The target is YabP, a sporulation protein from a Clostridiales bacterium.

Target sequence: MNTENIKEHSISLKDRSKAALSGILSIDGFDENNIVMRTCNGGLTIQGSGLHIDRFDSVTGDMTISGTVDAIVYFEVRKSGKKTLFGGKRG

The starting design is a 63-residue minibinder: PIVIERPSETTLIKRIPPEEQKKYLQFFDIFEDDGIRYKPTAKNIIREEDGTLVITFDLERLN

In silico complex, binder last:
């Protein structure tokens, strides 16, 4: 693979409608209102309306999206040491 | 209709026409083949000229 480890993440947002992203490792899921993905700096959710992914390439880490962006929300990604979710959760 | 191709044990491709794209999260459901369950993650997405969304998934075996 000619691309080094993807180590930097960025978002360039124009007019709240077009975003060019880098450092994207994978996509967990998406619809017209949410795009949930993993970046080299953690989890990322883009929220809005009319959202769609125009291109994503995990080798380069590049992604482009279009639509109307309402929020950009980062979250921590939990890995090993899984906690019991609500199915077995004590309250 | 959604077209599914399986080029290898670890790769799954879904071609999703525009009319099927409203519930994209369903495309990430656990994939099961011959009793083996896989977690798909998208590694490439390309939109073709006719609006078809082509998602290439990497499959992680769950056991």
């Amino acid at each position: 693979m000619n691309t080094e480890n993807i180590k930097e993440h960025s978002i360039s947002l124009k007019d709240r409608s077009k975003a060019a992203l880098s450092g994207i490792l994978s996509i967990d899921g998406f619809d017209e209102n949410n795009i949930v993905m993993r970046t080299c700096n953690g989890g990322l959710t883009i929220q809005g309306s009319g959202l769609h992914i125009d291109r994503f390439d995990s080798v380069t880490g590049d992604m482009t999206i279009s639509g109307t962006v309402d929020a950009i929300v980062y979250f921590e990604v939990r890995k090993s040491g899984k906690k019991t979710l609500f199915g077995g959760k004590r309250g | 209709p959604i077209v599914i191709e399986r080029p290898s044990e670890t790769t799954l491709i879904k071609r999703i026409p525009p009319e099927e794209q409203k519930k994209y999260l369903q495309f990430f459901d656990i994939f099961e083949d011959d009793g083996i369950r896989y977690k798909p993650t998208a590694k490439n997405i390309i939109r073709e000229e006719d609006g078809t969304l082509v998602i290439t998934f990497d499959l992680e075996r769950l056991n």

The site comprises two largely stranded stretches of the target, Ile27 to Glu32 and His52 to Ser58. A binder loop lies against the first, and the binder's fourth strand pairs with the second. Nothing here is measured in a laboratory: every structure and outcome is computed.

Each candidate alters the baseline, the best design so far. Changed residues always belong to the binder.

## Candidate 1: positions 22, 25 and 47

Assume glutamate in place of Lys22, glycine in place of Leu25 and isoleucine in place of Arg47. Is binding predicted to drop? Yes, and the model cannot place the binder reliably. In the baseline, loop residue Leu25 grazes the target's Phe30 and Asp31, and strand residue Arg47 grazes its His52 and Asp54. With three changes, the cause cannot be singled out.

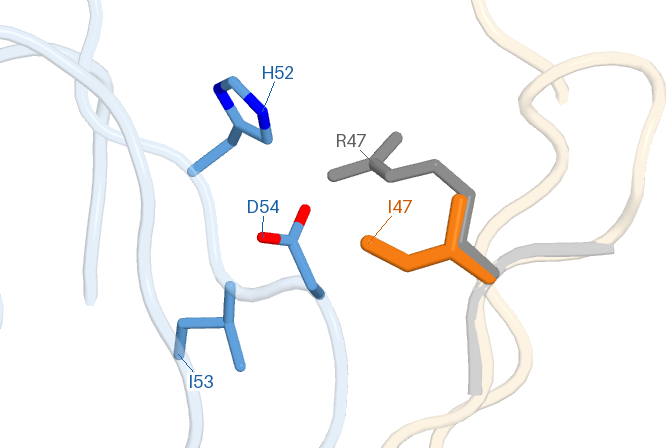
Isoleucine in place of Arg47, overlaid on the earlier pose near the target's His52, Ile53 and Asp54, with the old side chain gray, the new orange and target residues blue. Here and below, any dashes link polar atoms that lie close in one sampled model; the discussion ignores those that don't recur across predictions.

## Candidate 2: position 47

What is the verdict on valine in place of Arg47 alone? Detrimental, by prediction, again without a dependable pose. Valine generally suits strands, but it may lack the reach and polarity wanted beside the target's His52 and Asp54.

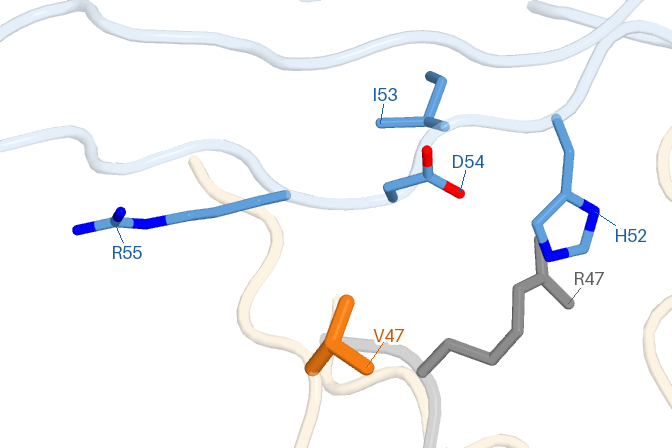
Valine in place of Arg47, with the target's His52 to Arg55.

## Candidate 3: position 44

Is glycine in place of Asn44 favourable or unfavourable? Neither; predicted binding is about level. This strand residue gives up a hydrogen bond to the backbone of the target's Phe56, so that bond seems dispensable here.

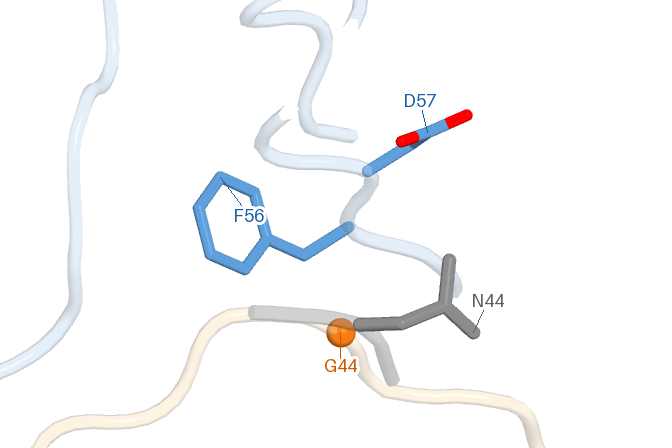
Glycine in place of Asn44, with the target's Phe56 and Asp57.

## Candidate 4: position 26

Would tyrosine in place of Gln26 mature affinity? Yes, predicted affinity rises, and this becomes the baseline. Glutamine has no stable contact from this loop position, while tyrosine brushes the target's Phe30 and Asp31. The pose also shifts: binder Tyr24 stops packing on those residues, and binder Lys39 leaves the like-charged target Arg38. The gain may owe more to this rearrangement than to the ring's light touch.

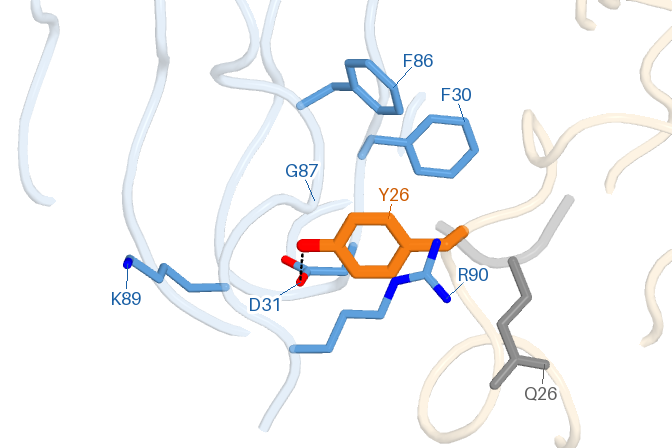
Tyrosine in place of Gln26, with target residues including Phe30 and Asp31.

## Candidate 5: positions 27, 29 and 47

Is the binder weaker or stronger with tryptophan in place of both Phe27 and Asp29, and tyrosine in place of Arg47? Weaker, the model predicts. In a shifted pose, binder Trp27 spreads beyond the target's Phe30 and hydrogen-bonds to its Asp31, while Trp29 finds no steady partner. Tyr47 loses arginine's salt bridge and backbone bond with the target's Asp54. Broader contact in one place does not guarantee a better interface.

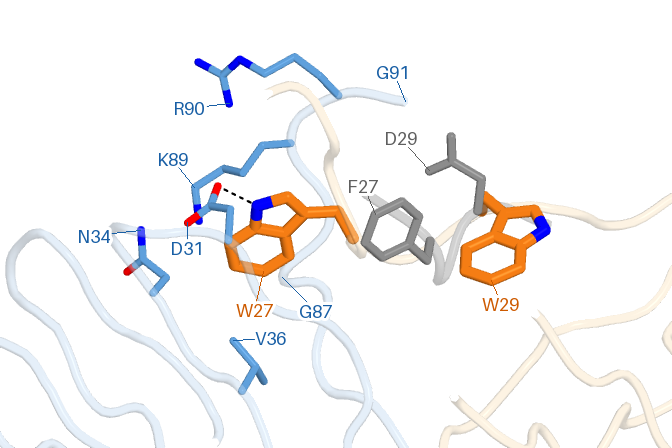
Tryptophans in place of Phe27 and Asp29, with the old binder overlaid on the new pose near target residues including Asp31, Asn34 and Val36.

## Candidate 6: position 28

Does histidine in place of Phe28 impair binding? No, predicted binding improves, and the change is kept. Phenylalanine packs on the target's Ile27 and Phe30; histidine instead hydrogen-bonds to that isoleucine's backbone and rests on the target's Asp28. Binder Tyr24 also settles onto the target's Gly29, Phe30 and Asp31. A polar side chain plausibly suits this exposed backbone and acidic neighbour.

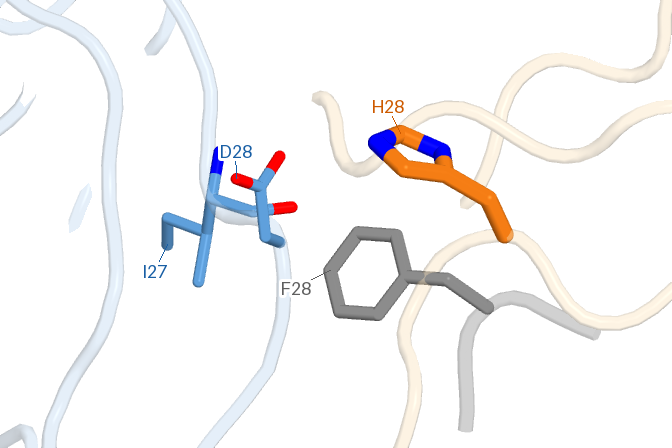
Histidine in place of Phe28, with the old binder overlaid on the new pose beside the target's Ile27 and Asp28.

## Candidate 7: positions 22, 45 and 46

Suppose we put histidine in place of Lys22, tyrosine in place of Ile45 and lysine in place of Ile46. Is binding predicted to fall? Yes, steeply. His22 packs on the target's Glu32, Tyr45 adds contact with its Ile27, and Lys46 only skims the surface. However, binder Phe27 loses its backbone bond to the target's Asp28 and some packing. The loop may be dislodged, though by which change is unclear.

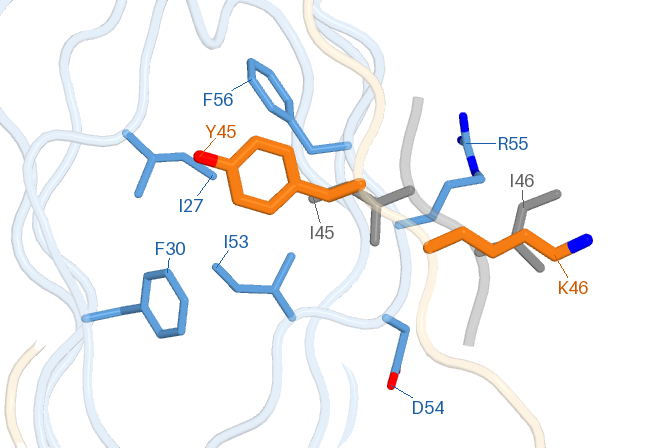
Tyrosine in place of Ile45 and lysine in place of Ile46, with target residues including Ile27, Ile53 and Phe56.

## Candidate 8: position 24

How should we judge isoleucine in place of Tyr24? Strongly detrimental in the model, which finds no convincing pose. Tyrosine lies across the target's Gly29, Phe30 and Asp31. A flat ring can approach a glycine closely, which a branched side chain probably cannot match.

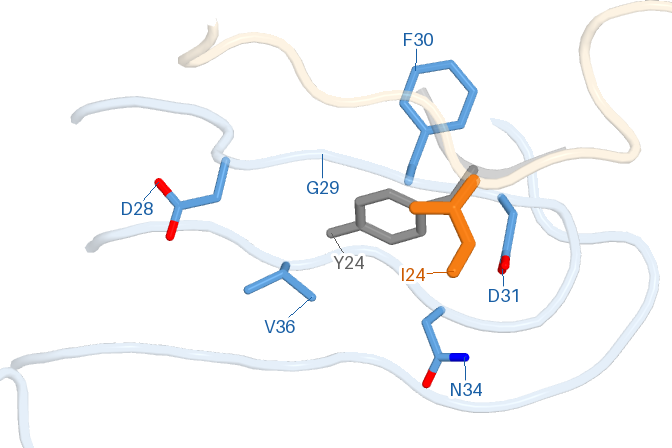
Isoleucine in place of Tyr24, with target residues including Gly29, Phe30 and Asp31.

## Candidate 9: position 22

Is tyrosine in place of Lys22 favourable for binding? It is predicted to be highly unfavourable. Lysine only grazes the target's Asp31 and Glu32, tyrosine makes no lasting contact, and binder Phe27 stops packing on the target's Asp28. Losing a positive charge near these acids may matter, but the contacts hardly explain so large a drop.

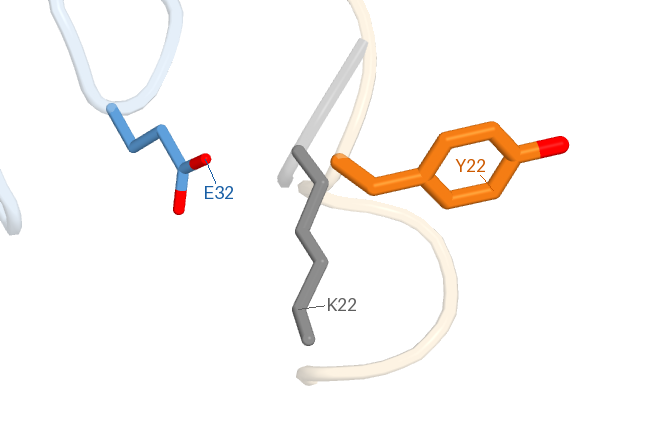
Tyrosine in place of Lys22, with the target's Glu32.

## Candidate 10: positions 25, 27 and 43

Would isoleucine in place of Leu25, leucine in place of Phe27 and arginine in place of Lys43 mature affinity? Yes, predicted affinity rises greatly, and all three enter the baseline. They preserve backbone bonds to the target's Phe30, Asp28 and Ser58, respectively. Binder Leu27 still packs on the target's Ile27 and Phe30 but leaves its Gly29, and binder Tyr26 now rests on the target's Asp28. The loop may fit more snugly, but no single change can take the credit.

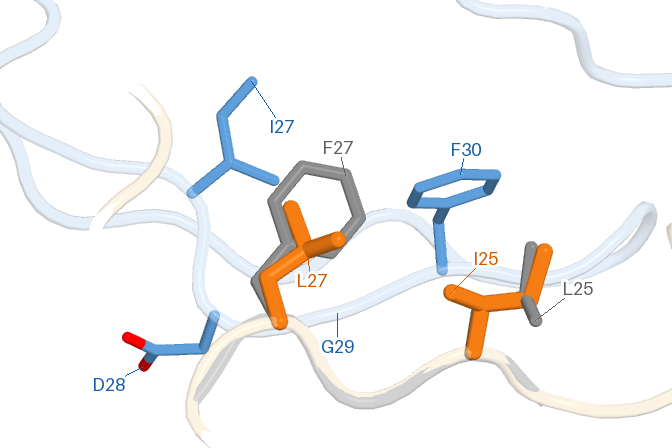
Leucine in place of Phe27 and isoleucine in place of Leu25, with the target's Ile27 to Phe30.

## Candidate 11: positions 43, 44 and 47

Is binding weaker or stronger with asparagine in place of Arg43, glutamine in place of Asn44 and glutamate in place of Arg47? Much weaker, by prediction. Asn43 keeps the bonds to the target's Ser58, while Gln44 loses the bond to its Phe56. Glu47 puts negative charge beside the target's Asp54, making repulsion a plausible contributor.

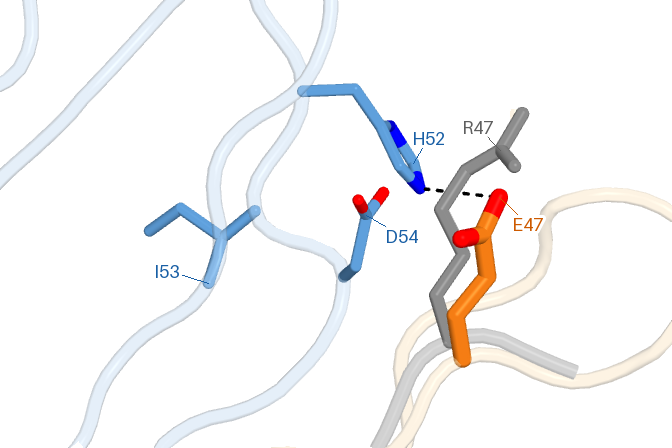
Glutamate in place of Arg47, with the target's His52, Ile53 and Asp54.

## Candidate 12: position 42

Does leucine in place of Ala42 impair binding? No, predicted binding is essentially intact, and the baseline stays. The larger strand residue packs on the target's Ile27 and Phe56, but binder Asn44 and His28 lose hydrogen bonds to the target's Phe56 and Asp28, respectively. Gains and losses may cancel.

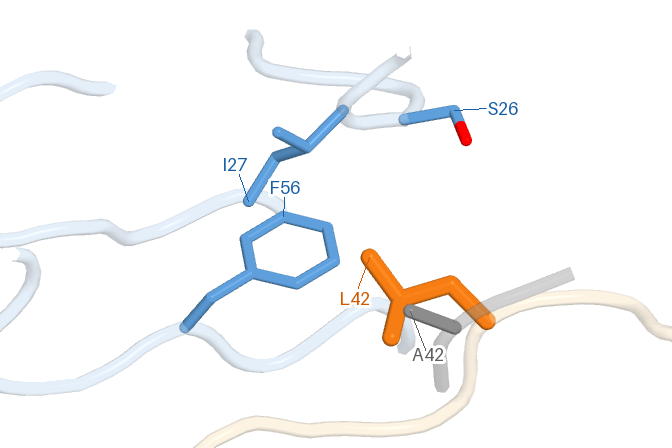
Leucine in place of Ala42, with the target's Ser26, Ile27 and Phe56.

## Candidate 13: position 28

Assume lysine in place of His28. Is binding predicted to drop? No, it stays about level, so histidine remains. Lysine forms a salt bridge with the target's Asp28 and a hydrogen bond to its Ser26, but also approaches its positive Arg38, perhaps offsetting the attraction.

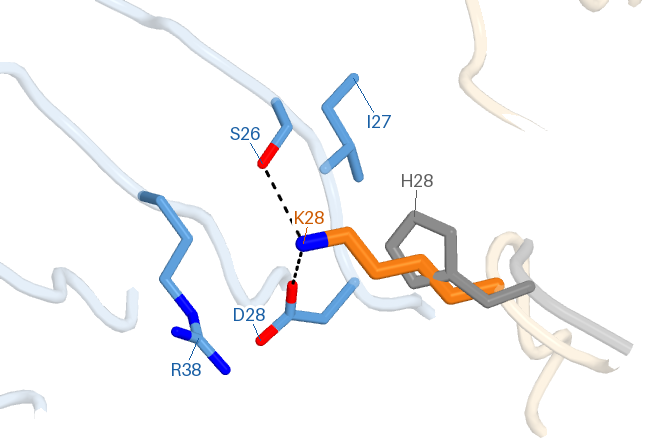
Lysine in place of His28, with the target's Ser26, Ile27, Asp28 and Arg38.

## Candidate 14: position 47

What is the verdict on lysine in place of Arg47? Severely detrimental, the model predicts. Lysine keeps the backbone bond to the target's Asp54 and forms a salt bridge there, yet loses arginine's packing on its His52 and Ile53. Binder Tyr26 and Leu27 also stop packing on the target's Asp28. Charge alone appears insufficient; arginine's broad, flat tip may matter too.

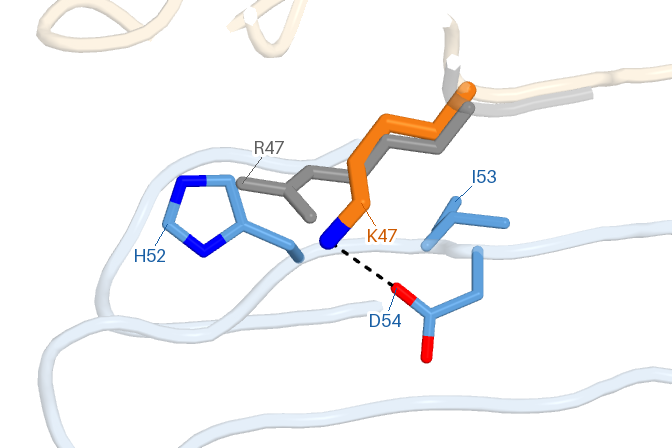
Lysine in place of Arg47, with the target's His52, Ile53 and Asp54.

## Candidate 15: position 24

On the present baseline, is isoleucine in place of Tyr24 favourable or unfavourable? Very unfavourable for predicted binding, as before. Isoleucine touches the target's Asp31 and Phe86, but loses tyrosine's packing on its Gly29 and Phe30 and a hydrogen bond to that glycine's backbone.

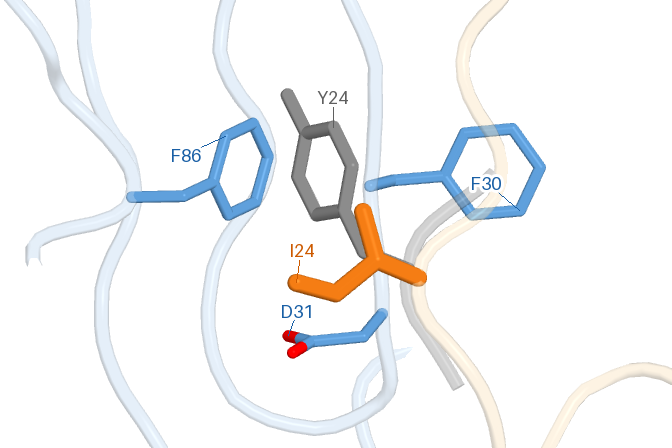
Isoleucine in place of Tyr24, with the old binder overlaid on the new pose near the target's Phe30, Asp31 and Phe86.

## Candidate 16: positions 24, 43 and 47

Would phenylalanine in place of Tyr24, valine in place of Arg43 and tyrosine in place of Arg47 mature affinity? No, predicted affinity erodes sharply, and no trustworthy pose emerges. Phenylalanine keeps the ring near the target's Gly29 but lacks the hydroxyl. Because two arginines also go, this does not show that the hydroxyl is essential.

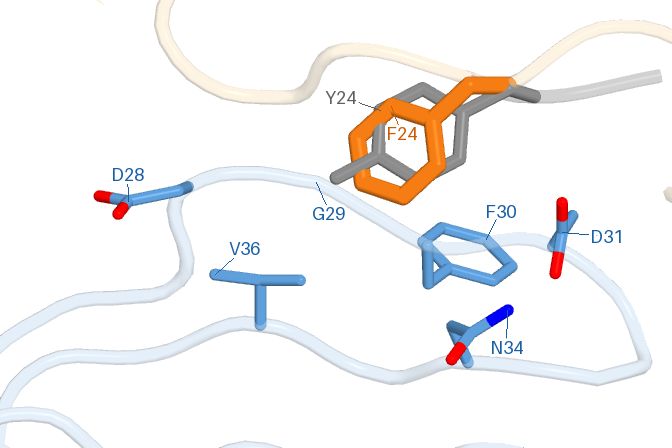
Phenylalanine in place of Tyr24, with target residues including Gly29, Phe30 and Asp31.

## Candidate 17: position 47

Is the binder weaker or stronger with alanine in place of Arg47? Weaker, by prediction. The backbone bond to the target's Asp54 survives, but packing on its His52 and Ile53 disappears, as with lysine. The contacts do not clearly explain why alanine costs less than lysine.

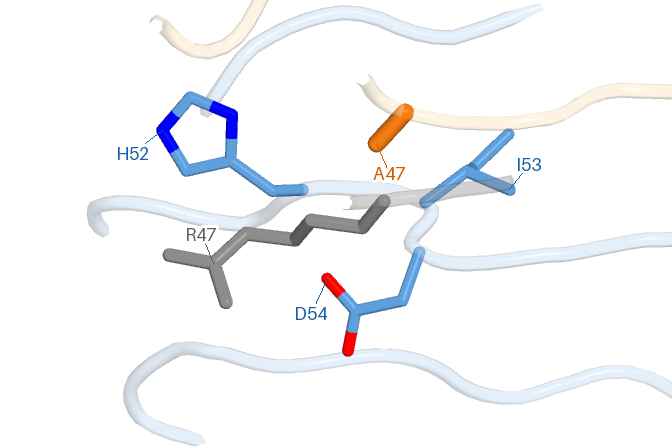
Alanine in place of Arg47, with the target's His52, Ile53 and Asp54.

## What the target wants

The best design is candidate 10, with a confidently modelled interface and far better predicted binding than the start. It carries Ile25, Tyr26, Leu27, His28 and Arg43 as its changes.

Final sequence: PIVIERPSETTLIKRIPPEEQKKYIYLHDIFEDDGIRYKPTARNIIREEDGTLVITFDLERLN

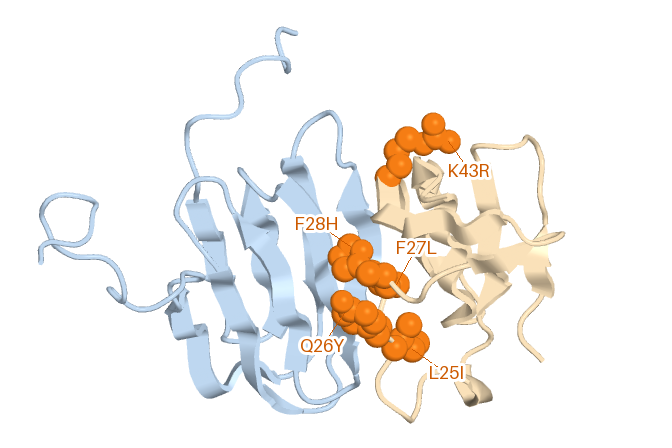
The final complex, with the target pale blue, the binder pale orange and side chains that differ from the start as orange spheres.

The predictions favour a binder that pairs its backbone with both target stretches. In the binder's loop, they favour tyrosine at 24 over the target's Gly29, aliphatic residues at 25 and 27 against its Phe30, and tyrosine at 26 and histidine or lysine at 28 beside its Asp28.

Along the binder's strand, Arg43 bonds to the target's Ser58, Ile45 packs on its Ile53 and Phe56, and Arg47 spans its His52 to Asp54. Support for the side chains at binder positions 25, 27, 43 and 45 comes only from combined changes. Positions 42 and 44 each tolerate the one substitution tested alone.

The predictions argue against replacing the binder's Tyr24, Lys22 or Arg47, even with lysine at 47, and against counting on an added contact that costs the loop its seat on the target.